The target is Pyocin immunity protein from Vibrionaceae: MNYLDFIGCTYQDLVKNPKFAALITGNVPSTMDGYTEEFYIRTFDNGLEFQFDANSSVLKLIVATNPNFFMGDLKNISSKELVHQMMGKPVESMLEKKVPVLGVVGAWDKYKSVNGHAIQVLYEVGSAKVKSVFYR

The starting nanobody, numbered sequentially like the target, is: ELQLVESGGGLVQAGGSLTVSCAASGFTFSNYIMGWSRQAPGKERELVAYILRDGSAFYEDTVKGRFTISRDNAKNTLYLQMNSLKPEDTAMYYCARFHGRYPELLYWGQGTQVTVSG

A model of the two together, with the target as the first chain:
Amino acid sequence: MNYLDFIGCTYQDLVKNPKFAALITGNVPSTMDGYTEEFYIRTFDNGLEFQFDANSSVLKLIVATNPNFFMGDLKNISSKELVHQMMGKPVESMLEKKVPVLGVVGAWDKYKSVNGHAIQVLYEVGSAKVKSVFYR
Amino acid sequence: ELQLVESGGGLVQAGGSLTVSCAASGFTFSNYIMGWSRQAPGKERELVAYILRDGSAFYEDTVKGRFTISRDNAKNTLYLQMNSLKPEDTAMYYCARFHGRYPELLYWGQGTQVTVSG
Repeated sequence: MNYLDFIGCTYQDLVKNPKFAALITGNVPSTMDGYTEEFYIRTFDNGLEFQFDANSSVLKLIVATNPNFFMGDLKNISSKELVHQMMGKPVESMLEKKVPVLGVVGAWDKYKSVNGHAIQVLYEVGSAKVKSVFYR
Repeated sequence: ELQLVESGGGLVQAGGSLTVSCAASGFTFSNYIMGWSRQAPGKERELVAYILRDGSAFYEDTVKGRFTISRDNAKNTLYLQMNSLKPEDTAMYYCARFHGRYPELLYWGQGTQVTVSG
């Protein structure tokens, strides 16, 4: 299932979409303290999160943590080696780094989709295992 | 729409000083951690400084004591004052906004070139 088509839609429209409604299963939006310009909602299994701009209610970010929700060539891919094999050379990368106050930030690779969405593959700290994929 | 526009880059001699700035728009600037990263040719991008919402600043060891990050929340502007510049500071410098929820996710501007000649 390709969730990229939800990016750019409003929360109000998406809750009327049967595919989106089934994913969120009656969950309600949440906010993070100090970051009131965004709200988010997760799937029941927490494998997928949708983050919206609070002012426009437009979906801006999808976070996938379960490999079954990774889209396209990344579906069920859970290692950096396989990511590089399937996606090729990233357009941008960052190494794992300790950032005071924020902790250790995992390495990541950034790609672009055919439609221009940014695809950022985040690896677990201290390993080549895929932790999450960010779509925006 | 989120925009980050860097300016103030240029050519400077080793030992010299330069300030780069970043004009931010499309979000409430004061709500976000901001930072500066740089990328030299053939090298990976590195975060060199960041500044919290309360103005607390943090630096990579290679620039600590020479660089100063600051923010003007009234003007939606981020600054990086660079002193005692070295040829190895030559890079494209990018303004960065941290995502509020995922510190791994950064939003970048187009960058401003800083070139330090020896």

All structures and binding effects here are computed rather than measured, so they may be mistaken.

## Step 1: H99->L and Y107->W

Due to H99->L and Y107->W, the predicted interaction is undermined. In the starting binder's CDR3, H99 hydrogen-bonds to target Q51 and rests against target L61, while Y107 lies against target R136. The mutant cannot be placed reliably, so its contacts are unknown. Leucine cannot make that hydrogen bond, but either mutation could be responsible. The starting sequence remains the working design.

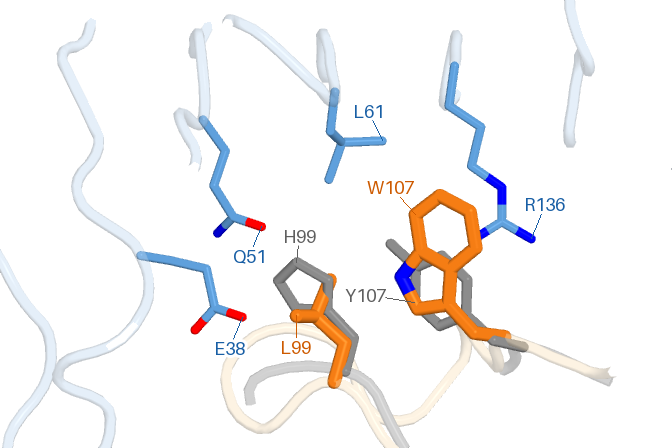
H99->L and Y107->W, with old side chains in gray, new ones in orange, and target E38, Q51, L61 and R136 in blue. In every panel, a dashed line is a polar contact in that particular model; the discussion ignores those that don't recur across predictions.

## Step 2: R101->I

What R101->I produces is essentially unaltered predicted binding. This CDR3 arginine touches target M32, hydrogen-bonds to target Y40 and forms a salt bridge with target E49, but it also sits near the positive target R42. Isoleucine keeps only the M32 contact. Relief from charge repulsion may offset the lost polar bonds. The mutation is not carried forward.

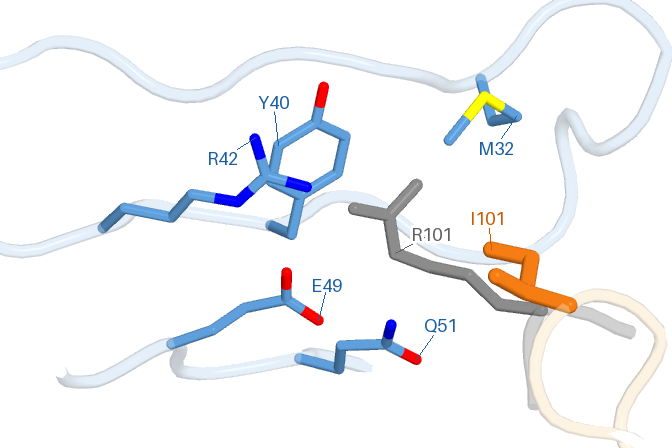
R101->I beside target M32, Y40, R42 and E49.

## Step 3: T28->Y and F58->Y

Should T28->Y and F58->Y be adopted, the target is expected to be held about equally tightly. In CDR1, position 28 loses its side-chain hydrogen bond to target E37 but keeps the backbone one. In CDR2, position 58 lets go of target P100 and stays against target V101. Neither tyrosine adds a hydrogen bond, and neither is kept.

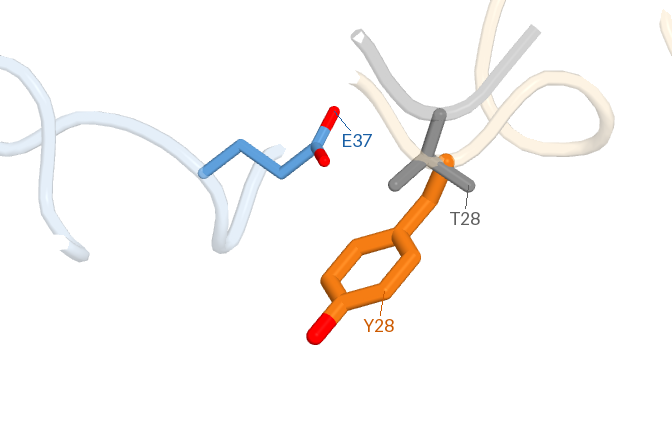
T28->Y next to target E37.

## Step 4: H99->K and R101->F

For H99->K and R101->F, the computed call is far worse. The pair replaces the binder's polar partners for target Q51, Y40 and E49, and no dependable binding geometry emerges. A charged lysine near target L61 or a rigid ring at 101 might fit poorly, but the effects cannot be separated. Both are dropped.

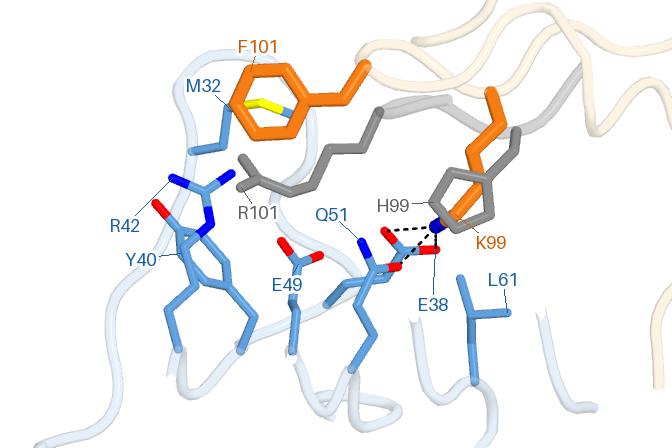
H99->K and R101->F among target Y40, R42, E49, Q51 and L61.

## Step 5: Y102->T and L105->Y

The summary for Y102->T and L105->Y is that predicted binding heads sharply downward. In CDR3, Y102 hydrogen-bonds to target E49 and covers target V63 and F134, while L105 nestles against target L61, F134 and R136. The mutant has no trustworthy placement. Threonine may be too short to cover this largely hydrophobic strand surface, or tyrosine too bulky at 105. The working design stays.

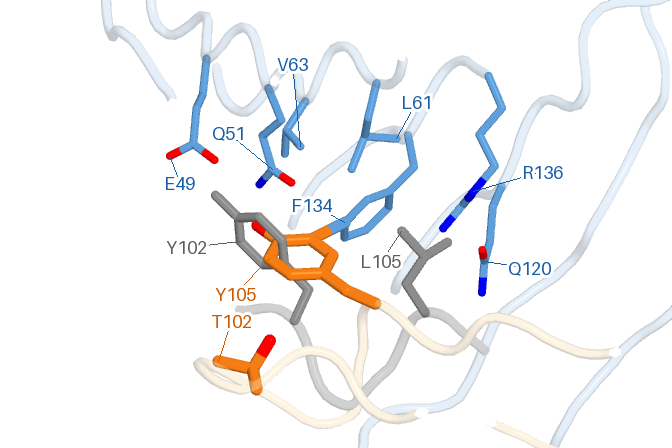
Y102->T and L105->Y with target E49, L61, V63, F134 and R136.

## Step 6: Y32->W and R97->N

With Y32->W and R97->N installed, the nanobody is predicted to be an inferior binder. Y32 in CDR1 leans on target Y35, and R97 in CDR3 pairs with target E38. How the mutant docks is uncertain, so crowding by tryptophan and loss of the charge pair are only possible explanations. Neither mutation is retained.

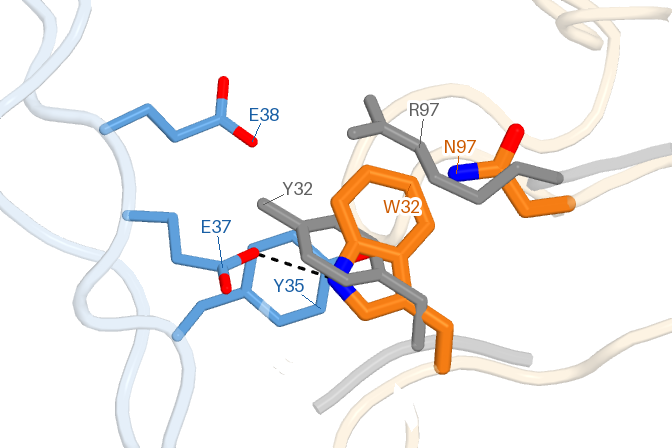
Y32->W and R97->N near target Y35, E37 and E38.

## Step 7: N31->L and G100->S

Due to N31->L and G100->S, the modelled interaction is reinforced. Both original residues only graze the target. Now L31 in CDR1 sits against target E37, while S100 in CDR3 touches target Y35 and hydrogen-bonds to target E38.

Binder R53 loses its contacts with target G34 and Y35, and binder R97 its salt bridge to target E38. Filling two underused positions seems to outweigh those losses, though neither mutation can be credited alone. Both enter the working design.

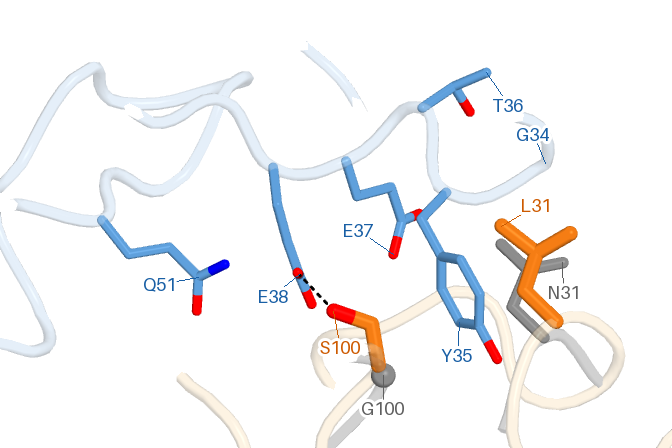
N31->L and G100->S alongside target G34, Y35, E37 and E38.

## Step 8: L105->W and Y107->L

What L105->W and Y107->L produce is weaker predicted binding. Tryptophan keeps the leucine's partners and also reaches target Q120. However, L107 hardly reaches target R136, and binder L106 loses its backbone hydrogen bond to that arginine. The hold on R136 may matter more than added bulk, and the pair is discarded.

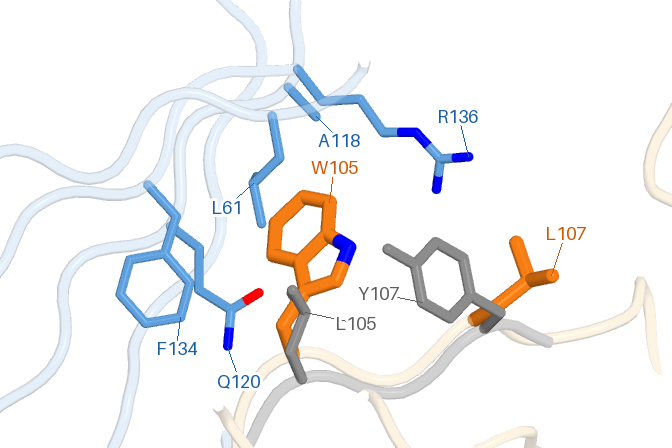
L105->W and Y107->L with target L61, Q120, F134 and R136.

## Step 9: F29->V and R101->I

Should F29->V and R101->I be adopted, the target is predicted to be held more tightly. Position 29 in CDR1 makes no lasting target contact with either side chain. I101 again keeps target M32 while shedding both the salt bridge to target E49 and the like charge near target R42. Binder R53 regains target G34 and Y35, and binder P103 meets target V105.

R101->I alone is neutral in step 2, so the gain may reflect V29 reshaping CDR1, or isoleucine suiting the loop better beside S100. Both mutations join the working design.

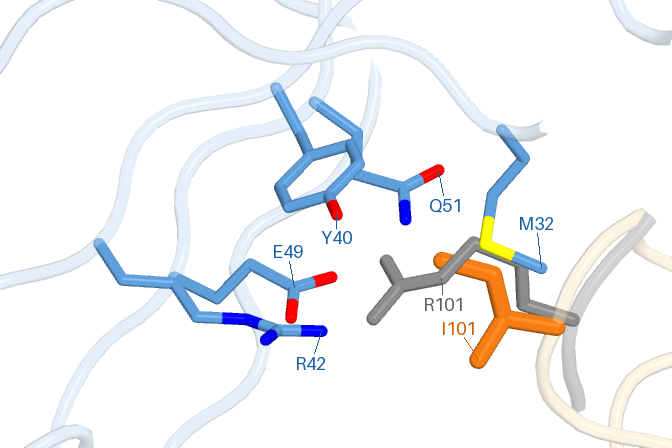
R101->I with target M32, Y40, R42 and E49.

## Step 10: E104->D

For E104->D, the predicted call is worse. The shorter CDR3 side chain still touches target V105 and L122, and it adds a hydrogen bond to the target G106 backbone and a salt bridge with target K131. But the residue's backbone bond to target Q120 disappears, as does the contact of binder P103 with target V105. The new polar bonds may come at the cost of how the loop sits. E104 stays.

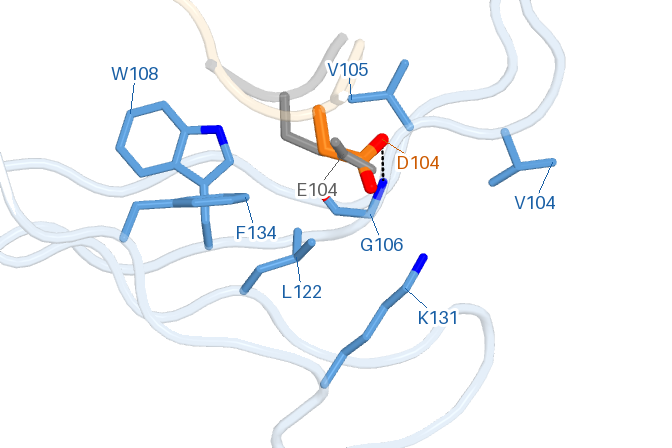
E104->D amid target V105, G106, L122 and K131.

## Step 11: Y32->K

In short, Y32->K sends predicted binding downward. In the working design, the tyrosine lies against target Y35 and hydrogen-bonds to target E38. Lysine instead forms salt bridges with target E37 and E38, while farther away binder E60 loses its bridge to target K97. Exposed charge pairs compete with water and plausibly cannot repay the lost aromatic packing. Y32 is retained.

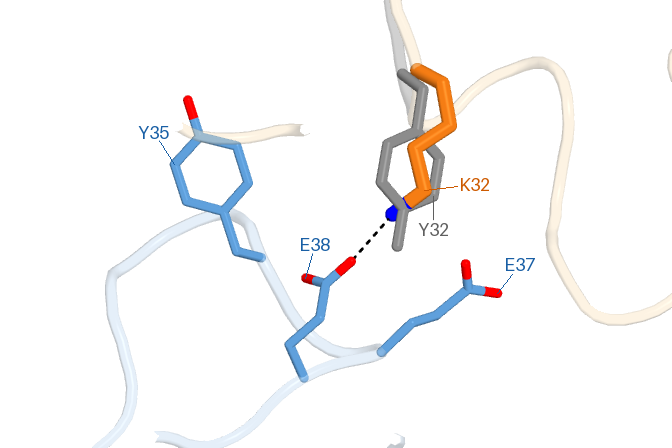
Y32->K beside target Y35, E37 and E38.

## Step 12: F27->V and Y102->N

With F27->V and Y102->N installed, the design is modelled as a far inferior binder. Position 27 in CDR1 only brushes target E37 either way. N102 still touches target F134 but loses target E49 and V63, and nearby CDR3 contacts with target Q120 and R136 also go. Together with step 5, this suggests the tyrosine is an anchor, although neither step isolates it. Both mutations are rejected.

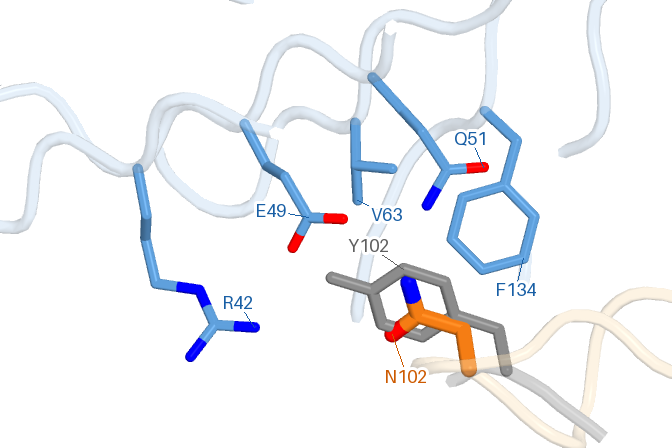
Y102->N near target E49, V63 and F134.

## Step 13: Y50->L and R53->L

Due to Y50->L and R53->L, the computed interaction is weakened. In CDR2, Y50 contacts target V99 and L102 and hydrogen-bonds to the target P100 backbone, whereas L50 reaches only target V101. R53 bonds to the target G34 backbone and lies along target Y35, both of which L53 merely skims. Leucine probably lacks the reach and hydrogen-bond donors these sites favor. The working design is unchanged.

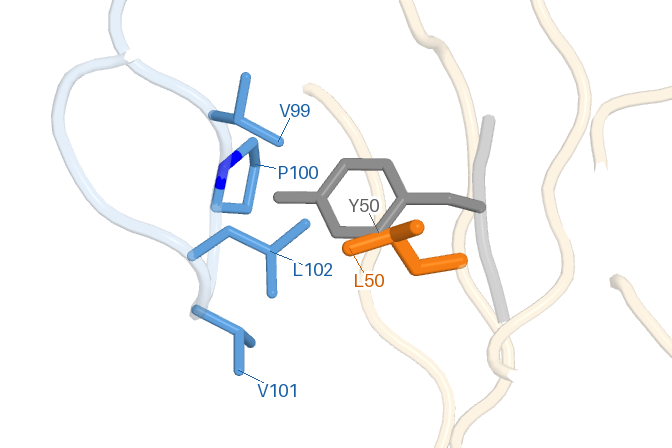
Y50->L with target V99, P100, V101 and L102.

## Step 14: I33->L and P103->R

What I33->L and P103->R produce is weaker modelled binding. Both new side chains meet target L102, which I33 scarcely touches, but position 103 leaves target V105. Binder E104 also loses target V105 and Q120, and binder L105 loses target L61. Proline's rigidity may help hold CDR3 in shape, though L33 could share the blame. Neither mutation is kept.

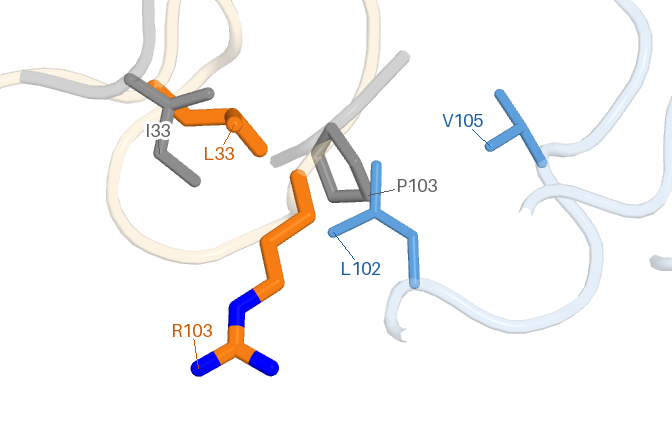
I33->L and P103->R beside target L102 and V105.

## Step 15: H99->N

Should H99->N be adopted, the target is expected to be held more tightly. Asparagine preserves the hydrogen bond to target Q51 while giving up contact with target L61. No contact is gained, so the contacts do not explain the improvement. A compact, neutral polar group may fit best here, which is consistent with the leucine and lysine results, although both involve a second mutation. N99 enters the working design.

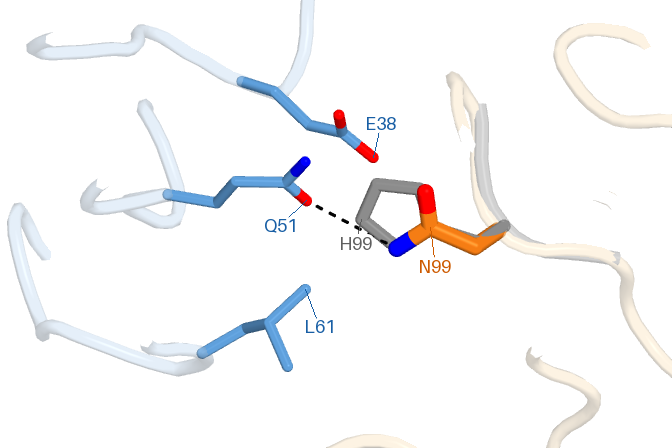
H99->N near target E38, Q51 and L61.

## What the predictions favor

The best design combines F29->V, N31->L, H99->N, G100->S and R101->I. It has a confidently modelled interface and is predicted to bind far better than the start.

Its sequence is: ELQLVESGGGLVQAGGSLTVSCAASGFTVSLYIMGWSRQAPGKERELVAYILRDGSAFYEDTVKGRFTISRDNAKNTLYLQMNSLKPEDTAMYYCARFNSIYPELLYWGQGTQVTVSG

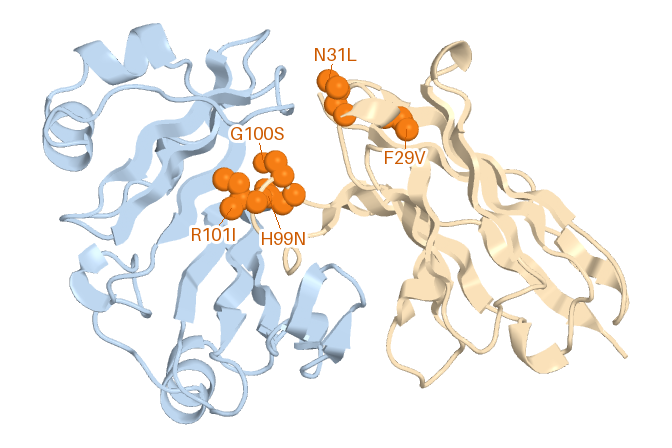
The whole final complex, with the target in pale blue, the binder in pale orange and side chains that differ from the start as orange spheres.

The predictions favor a CDR3 that covers the target's strands, with aromatic Y102 and aliphatic L105 over target L61, V63 and F134, and Y107 against target R136. Keeping binder P103 and E104 appears to help seat the loop, whose backbone bonds to target Q120 and R136. Small polar side chains suit binder 99 and 100, facing target Q51 and E38, while 31 and 101 accept hydrophobic ones. Around this core, the favored binder keeps a tyrosine at 32 against target Y35, and long hydrogen-bond donors at 50 and 53 for the target's backbone.

They disfavor shrinking binder Y102, and trading aromatic packing or backbone hydrogen bonds for extra bulk or salt bridges.